Researcher: The target is the PRD domain of the Bacillus subtilis transcription antiterminator LicT: NIINITKVMQEILSIVKYHFKIEFNEESLHYYRFVTHLKFFAQRLFNGTHMESQDDFLLDTVKEKYHRAYECTKKIQTYIEREYEHKLTSDELLYLTIHIERVVKQA

The starting nanobody, numbered sequentially rather than by an antibody scheme, is: QGQLVESGGGLVQPGGSLRLSCADAGDKSGIIIKAWYRQAPGKERELVARIFDDDDKNYADFVKGRFTISRDNAKSTLYLQMNSLKPEDTAMYYCARLQLSDYRFGFSLYWGQGTRVTVSA

Co-folded model of the target and the binder:
């Protein structure tokens, strides 16, 4: 459902915006990639597709290196679990964290 | 894919130095990490060093300051400067690139064919 996909995307963008207290640079490549990622994430959320992590050691490294972005990802996890009863996989956590870090670095 | 090509390996005496190079002509969009791994006969492949797109670097504990990872973005080349080499550093050394997929949840991990380093008297 395209309306539900848009709602999820907008809420996630809002969570990031307020977590970092930023305005997005909507002309940046990082913003384009983040929004594209959010679209595919939302599609997977409603399709129920599951993917496994390729490298658990990478997630631990990313948690430590990009701590603020990972904390934002945890807020997104809370929202998704509450509203859609979907538990984020390690790949989803890793991917969101990296994209958030990149987009906020450009903001 | 065959986009990663390592060079600079060889036979060297203990205490010697080598500089490994990795030519990477691949798409740099979405690249998060470039790394060197090694695999000695009969052992599992292990991380040696990694470098993030912001130049932050991590080294395995066994490196103990002997190796330095670096890159030249203009030449699309990753380097590993290896000093104070020991016989236990003998291994096949592989260049790796972890890249985000733009349209899927996932990561692509690309490997080179490797370059052999032998540390022997």
């Amino acid at each position: 459902n395209i309306i539900n996909i848009t709602k999820v995307m907008q809420e996630i963008l809002s969570i990031v915006k307020y977590h970092f207290k930023i305005e997005f640079n909507e002309e940046s490549l990082h913003y384009y990639r983040f929004v594209t990622h959010l679209k595919f994430f939302a599609q997977r959320l409603f399709n129920g597709t599951h993917m496994e992590s390729q490298d658990d050691f990478l997630l631990d490294t990313v948690k430590e290196k990009y701590h603020r972005a990972y904390e934002c990802t945890k807020k997104i996890q809370t929202y998704i679990e509450r509203e859609y009863e979907h538990k984020l996989t390690s790949d989803e956590l890793l991917y969101l964290t990296i994209h958030i870090e990149r987009v906020v670095k450009q903001a | 894919q065959g986009q990663l090509v390592e060079s600079g390996g060889g036979l060297v005496q203990p205490g010697g130095s080598l500089r490994l190079s990795c030519a990477d002509a691949g798409d740099k969009s979405g690249i998060i990490i470039k790394a060197w791994y090694r695999q000695a006969p009969g052992k599992e492949r292990e991380l040696v060093a990694r470098i993030f797109d912001d130049d932050d670097k991590n080294y395995a504990d066994f490196v103990k300051g002997r190796f330095t990872i670096s890159r030249d973005n203009a030449k699309s080349t990753l380097y590993l400067q290896m000093n104070s080499l020991k016989p236990e550093d003998t291994a096949m050394y592989y260049c790796a690139r972890l890249q985000l997929s733009d349209y899927r949840f996932g990561f692509s991990l690309y490997w080179g064919q490797g370059t052999r380093v032998t540390v022997s008297a």

Modeller: All structures and binding changes here are computed predictions, not experimental observations.

Researcher: How does a binder variant with Ile32 to Val, Phe52 to Trp, Ser101 to Pro and Phe105 to Pro compare with the start?

Modeller: The start has no reliable placement on the target, so its contacts are unknown. The variant is predicted to bind more weakly. Its placement is also uncertain, leaving no structural explanation, and the start remains the incumbent.

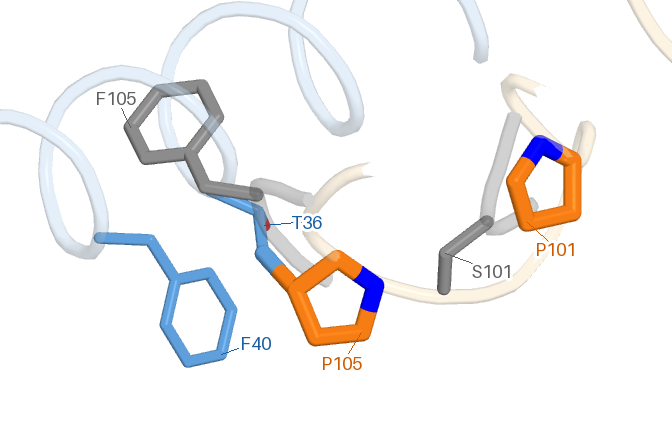
Phe105 to Pro and Ser101 to Pro near target Thr36 and Phe40, with the old binder overlaid on the new pose, old side chains gray, new ones orange and target residues blue. These views use one predicted model apiece and draw its polar contacts as dashes; the discussion ignores those that don't recur across predictions.

Researcher: Is Gly30 to Ser, in CDR1, better or worse?

Modeller: The glycine's contacts are unknown. Better; predicted binding improves, and this becomes the incumbent. The binder now has a credible pose, but Ser30 only grazes target Arg33 and Arg102, so it may help by restraining the loop.

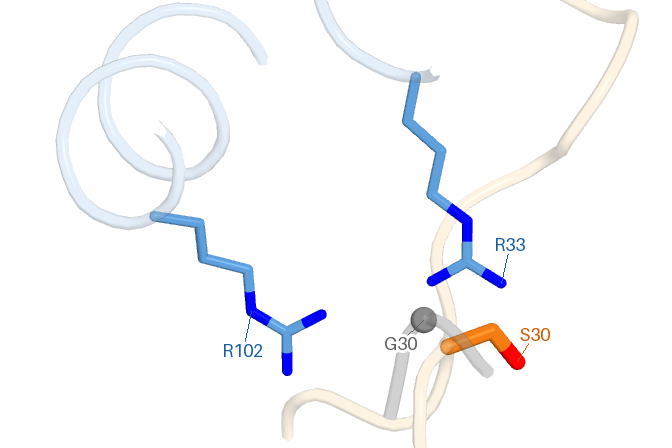
Gly30 to Ser beside target Arg33 and Arg102.

Researcher: What do Phe52 to Trp and Asp56 to Glu in CDR2 do, together with Leu98 to Phe in CDR3?

Modeller: Phe52 rests on target Thr61 and Lys65, Asp56 forms a salt bridge with that lysine, and Leu98 brushes target Leu58. The changes slightly boost predicted binding and are kept. Trp52 additionally reaches target Tyr66, Glu56 retains the bridge, and Phe98 settles against Leu58. Binder Leu100 also meets target Ile98. Larger rings plausibly cover this surface better, though no single change can be credited.

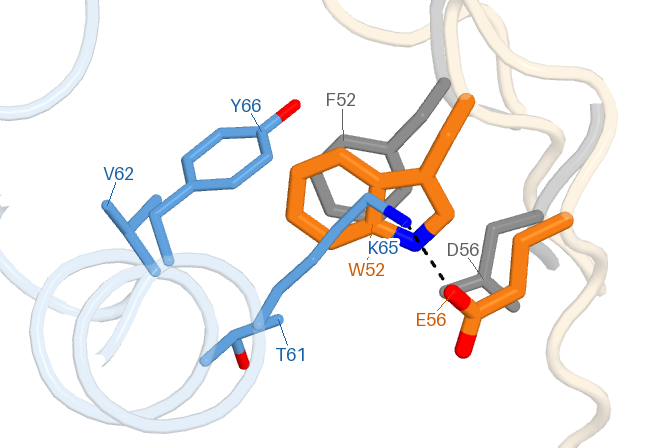
Phe52 to Trp and Asp56 to Glu with target Thr61, Val62, Lys65 and Tyr66.

Researcher: Do Ile32 to Val, Ile33 to Phe, Ser101 to Pro and Phe105 to Pro make a weaker binder?

Modeller: In CDR1, Ile32 lies against target Ile98 and Ile33 skims Leu58. In CDR3, Ser101 has a backbone hydrogen bond to target His37, and Phe105 covers Arg44, Met51 and Tyr95. The prediction is stronger, in fact, and all four carry forward.

Val32 still meets target Ile98, Phe33 presses on Leu58, Pro101 grazes Tyr95, and Pro105 sits on Phe40 and Arg44. Better packing or a stiffer CDR3 may outweigh lost polar links to target Arg33 and Arg102. Three of these changes were in the earlier losing set, so context seems to matter.

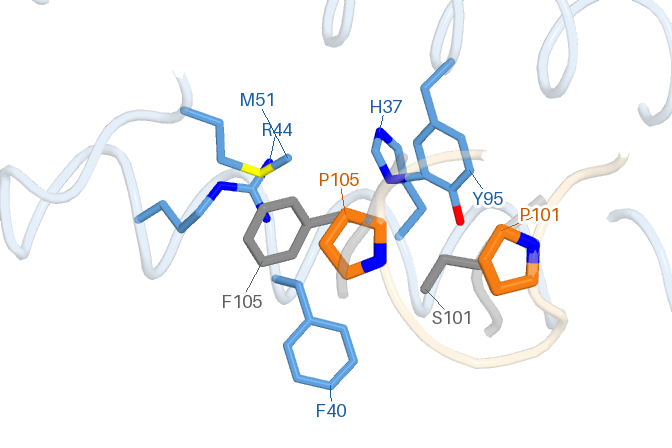
Phe105 to Pro and Ser101 to Pro with target His37, Phe40, Arg44, Met51 and Tyr95.

Researcher: Is Ile31 to Val a gain-of-binding variant?

Modeller: This CDR1 residue makes a backbone hydrogen bond to target Arg102. No, it probably loses binding in the model, so Ile31 stays. The bond survives and polar links return nearby, but binder Phe98 leaves target Leu58 and binder Leu100 leaves target Tyr95. That lost packing may be the cost.

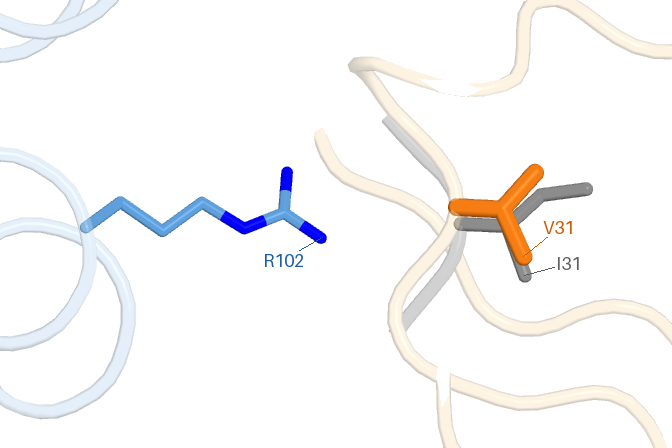
Ile31 to Val beside target Arg102.

Researcher: How does a variant with Val32 to Glu, Glu56 to Ala, Gly106 to Trp and Phe107 to Ile compare?

Modeller: Val32 contacts target Ile98 and Glu56 pairs with Lys65. In CDR3, Gly106 skims target Tyr95 and Phe107 lies on Asp91 and Leu94. Predicted binding is far weaker, and the incumbent stands.

Glu32 gains bonds to target Tyr66 and Arg102, Trp106 meets Met51, and Ile107 retains Leu94. However, Ala56 cannot form the salt bridge, binder Ile31 loses its backbone bond, and Trp52 leaves target Tyr66. These losses, or the cost of stripping water from a charge beside Ile98, could be responsible.

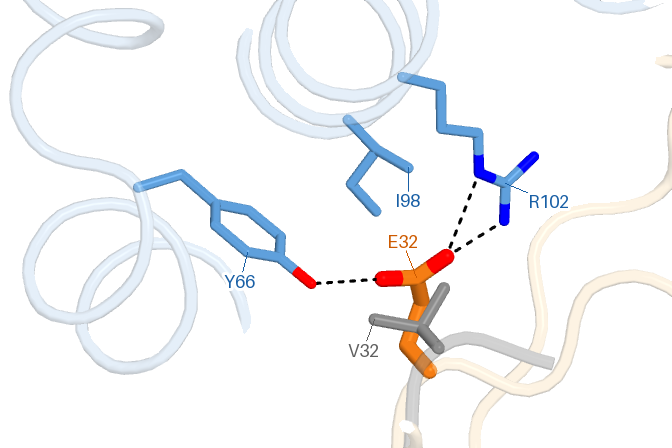
Val32 to Glu with target Tyr66, Ile98 and Arg102.

Researcher: Would Ser29 to Phe with Phe107 to Thr be a better or worse variant to order?

Modeller: Ser29, in CDR1, hydrogen-bonds to target Arg33, while Phe107 covers Asp91 and Leu94. Better; computed binding improves, and both are kept. Phe29 lies against target Leu29 and Arg33, and Thr107 has no lasting contact. Binder Ser30 takes over bonding to Arg33, and Tyr103 meets target Phe40. CDR1 may thus gain packing without sacrificing a polar link, though neither change is isolated.

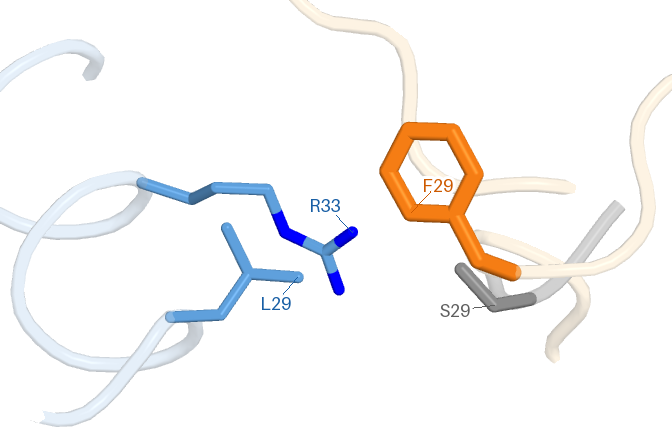
Ser29 to Phe with target Leu29 and Arg33.

Researcher: Briefly, how do Ile31 to Asp and Trp52 to Ile affect binding?

Modeller: Ile31 has its backbone bond to target Arg102, and Trp52 spans Thr61, Lys65 and Tyr66. The pair severely erodes predicted binding and is dropped. Asp31 keeps the bond, but Ile52 misses Tyr66, binder Asp54 loses its salt bridge to Lys65, and Phe98 leaves target Ile98. Removing the broad ring may loosen CDR2, although the added charge could also hurt.

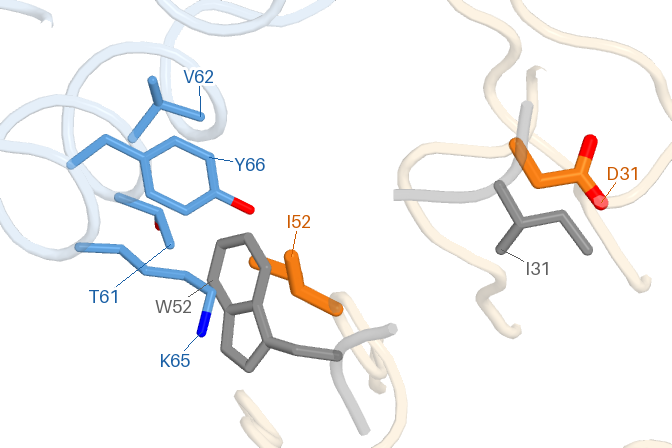
Trp52 to Ile and Ile31 to Asp with target Thr61, Val62, Lys65 and Tyr66.

Researcher: Might Arg50 to Gln with Arg104 to Met weaken the binder?

Modeller: Arg50 in CDR2 hardly reaches target Thr61, and Arg104 in CDR3 has no consistent partner. Yes, the model gives a weaker binder, so both arginines stay. Gln50 remains marginal, and Met104 meets target Phe40. Despite new contacts with target Phe57 and Gln54, binder Phe98, Tyr103 and Ser108 lose packing, which suggests an unfavorable rearrangement of CDR3.

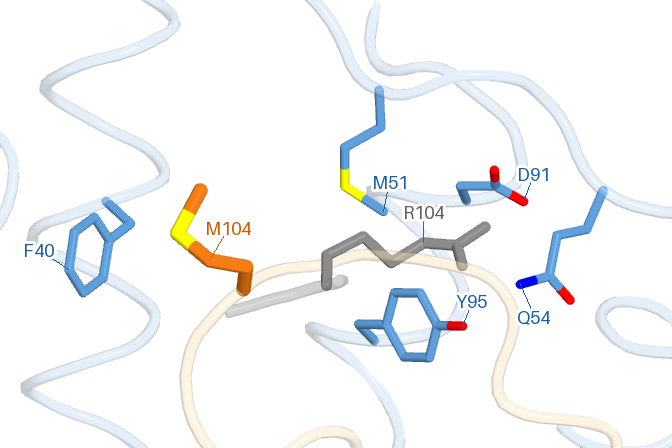
Arg104 to Met with target Phe40, Met51, Gln54, Asp91 and Tyr95.

Researcher: Do Trp52 to Tyr, Leu100 to Tyr, Asp102 to Trp and Tyr103 to Val amount to a gain?

Modeller: Trp52 covers target Thr61, Lys65 and Tyr66. In CDR3, Leu100 nestles among target Tyr95, Ile98 and His99, Asp102 grazes Arg33, and Tyr103 rests on Phe40. No, the predicted loss is large, and none is kept. The binder can no longer be placed reliably. Crowding at position 100 is conceivable, but there are no trustworthy contacts to check.

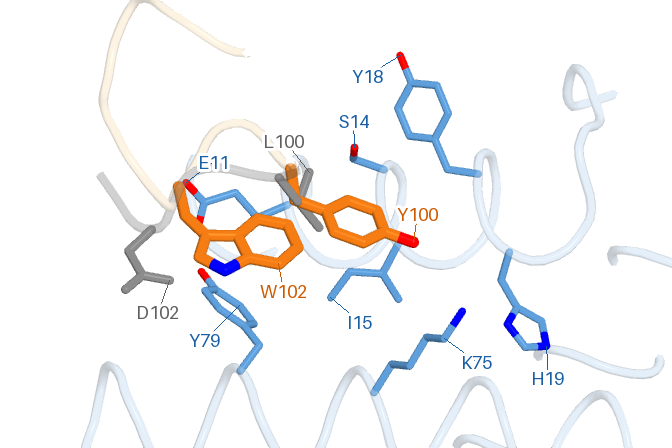
Leu100 to Tyr and Asp102 to Trp, with the old binder overlaid on the new pose, near target Glu11, Ser14, Ile15, Tyr18, His19, Lys75 and Tyr79.

Researcher: How does Ser30 to Gly with Tyr103 to Asn compare with the incumbent?

Modeller: Ser30 hydrogen-bonds to target Arg33, and Tyr103 leans on Phe40. The variant is expected to bind about as the incumbent does and is not adopted. Gly30 just brushes target Arg102, while Asn103 still meets Phe40. Binder Leu100 and Asp102 pick up target Arg33, perhaps compensating for the serine that helped earlier.

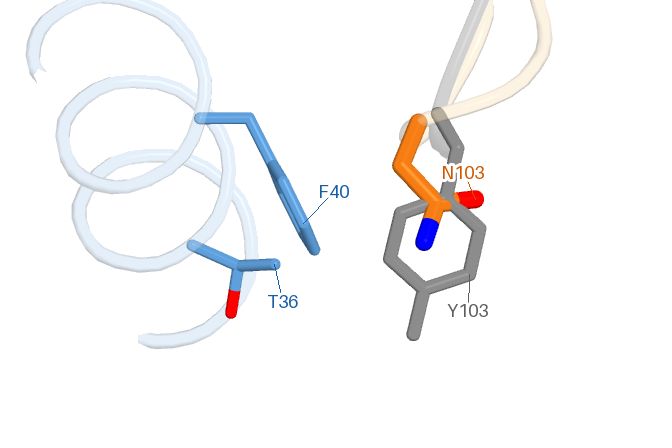
Tyr103 to Asn with target Thr36 and Phe40.

Researcher: Does Pro101 to Gly bind better or worse?

Modeller: Pro101 now sits against target Tyr95. Slightly better, by prediction, so this becomes the incumbent. Gly101 forms a backbone hydrogen bond to target Arg33, and binder Thr107 forms one to Asp91. Leu100 reaches target Arg102 and Pro105 meets Phe40, while binder Tyr103 and Ser108 lose contacts. Glycine's flexibility may let the loop settle a little more favorably.

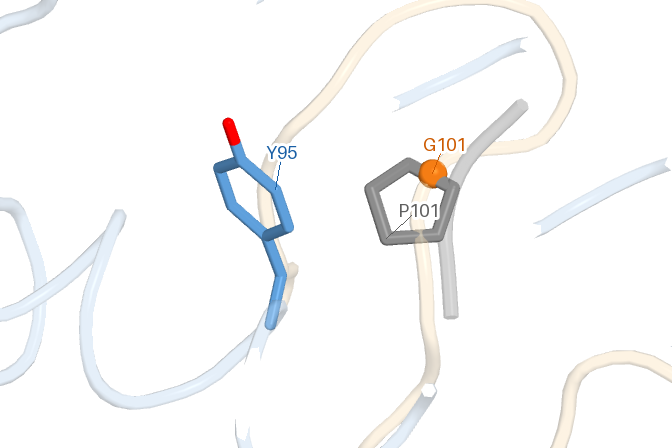
Pro101 to Gly beside target Tyr95.

Researcher: What does Tyr103 to Ser do?

Modeller: Tyr103 now only skims target Phe40. The change leaves modelled binding about as it is, and tyrosine stays. Ser103 finds no steady partner, and binder Leu100 and Thr107 shed some contact. The ring apparently contributes little.

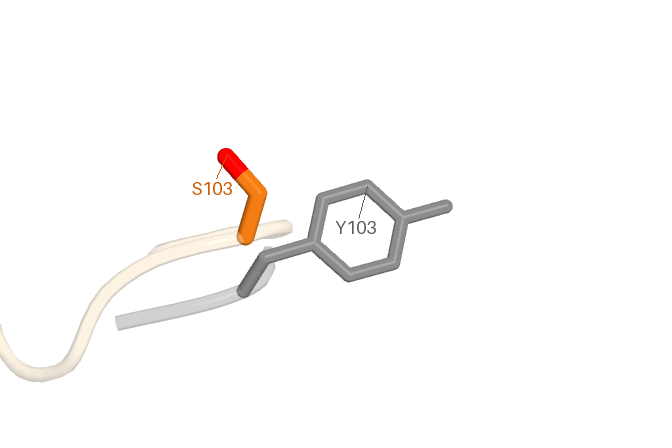
Tyr103 to Ser, with no target residue near enough to draw.

Researcher: Does Pro105 to Gly make a weaker binder?

Modeller: Pro105 touches target Phe40, Met51 and Tyr95. Not weaker, just roughly equivalent in the prediction, so proline remains. Gly105 only grazes target His37 and Met51, but new contacts from binder Asp53, Phe98 and Tyr103 may make up the difference.

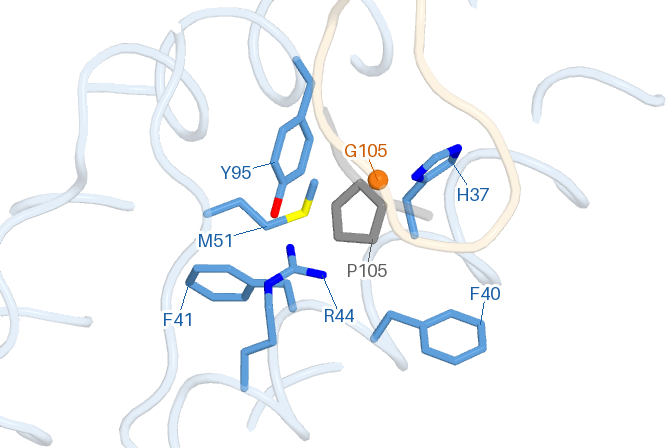
Pro105 to Gly with target His37, Phe40, Phe41, Arg44, Met51 and Tyr95.

Researcher: Should Leu100 to Pro, Gly101 to Ser and Asp102 to Arg count as a gain?

Modeller: Leu100 fits among target Tyr95, Ile98, His99 and Arg102. Gly101 bonds to target Arg33, which Asp102 brushes. No, the variant loses predicted binding and is set aside. Pro100 retains only Tyr95 and Ile98, and Ser101 lacks the backbone bond. The binder's new arginine meets target Thr36 and bonds to the His37 backbone, but sits close to positively charged Arg33. Lost packing and repulsion could both contribute.

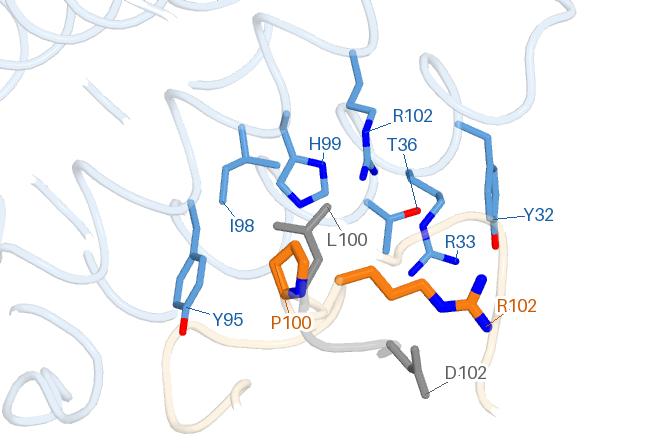
Leu100 to Pro and Asp102 to Arg with target Tyr32, Arg33, Thr36, Tyr95, Ile98, His99 and Arg102.

Researcher: How does Leu100 to Pro compare on its own?

Modeller: Leucine starts with the same partners. The variant is predicted to bind more weakly than the incumbent, which stands. Pro100 again misses target His99 and Arg102, and binder Phe29, Ser30 and Trp52 lose contacts, though others form. This change alone is enough to hurt, probably because proline lacks leucine's reach and constrains the backbone.

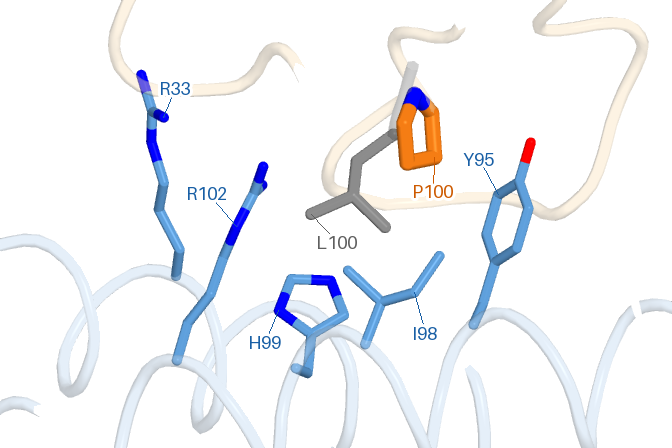
Leu100 to Pro with target Arg33, Tyr95, Ile98, His99 and Arg102.

Researcher: Is the combination of Phe29 to Leu, Phe98 to Leu and Asp102 to Arg better or worse?

Modeller: Phe29 covers target Leu29, His30 and Arg33, with a backbone bond to Arg102. Phe98 spans target Leu58, Leu94 and Ile98, and Asp102 grazes Arg33. Worse; computed binding drops, and the incumbent stays. Binder Leu29 misses target His30, Leu98 keeps only target Leu58, and the new arginine has no stable partner. Binder Phe33 and Leu109 also lose packing. The leucines may be too small, though the arginine's share cannot be separated.

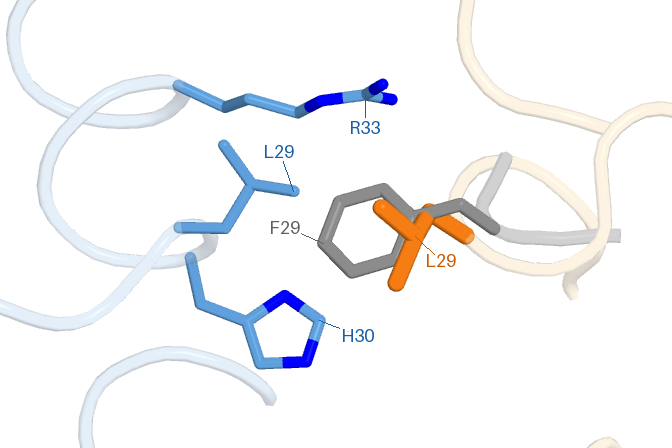
Binder Phe29 to Leu with target Leu29, His30 and Arg33.

Researcher: Which design is best overall?

Modeller: The incumbent established by Pro101 to Gly, which has a confidently modelled interface and is predicted to bind far better than the start: QGQLVESGGGLVQPGGSLRLSCADAGDKFSIVFKAWYRQAPGKERELVARIWDDDEKNYADFVKGRFTISRDNAKSTLYLQMNSLKPEDTAMYYCARFQLGDYRPGTSLYWGQGTRVTVSA

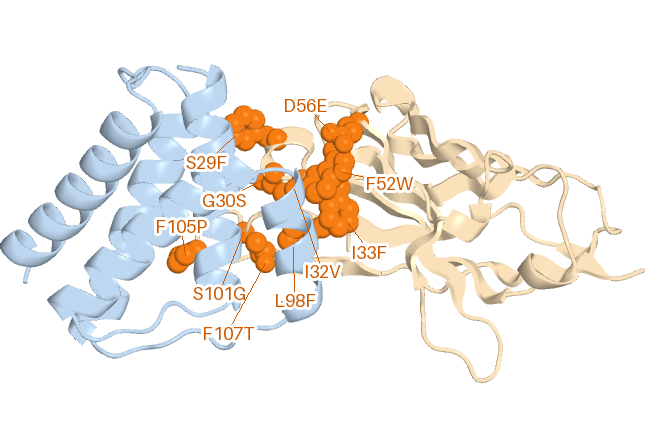
The whole final complex, with the target pale blue, the binder pale orange and side chains that differ from the start as orange spheres.

Researcher: What does this target want from a binder?

Modeller: The predictions favor hydrophobic coverage of target Leu58, Leu94, Tyr95 and Ile98, supplied by binder Val32, Phe33, Phe98 and Leu100. Of these, only Leu100 has support from a change made alone. They also favor broad rings at binder 29 and 52, facing target Leu29, His30 and Arg33, and Thr61, Lys65 and Tyr66, respectively.

Around that packing, the favored design pairs binder Asp54 and Glu56 with target Lys65, and binder Asp53 and the CDR1 backbone with target Arg102. Small residues, Ser30 and Gly101, hydrogen-bond to target Arg33, as Thr107 does to target Asp91. Binder positions 103 and 105 tolerate smaller side chains.

The predictions argue against proline at binder 100 and probably valine at 31. Less directly, because the changes came in groups, they discourage shrinking the rings at 29, 52 and 98, placing acids at 31 or 32, removing the acid at 56, and putting arginine at 102 near target Arg33.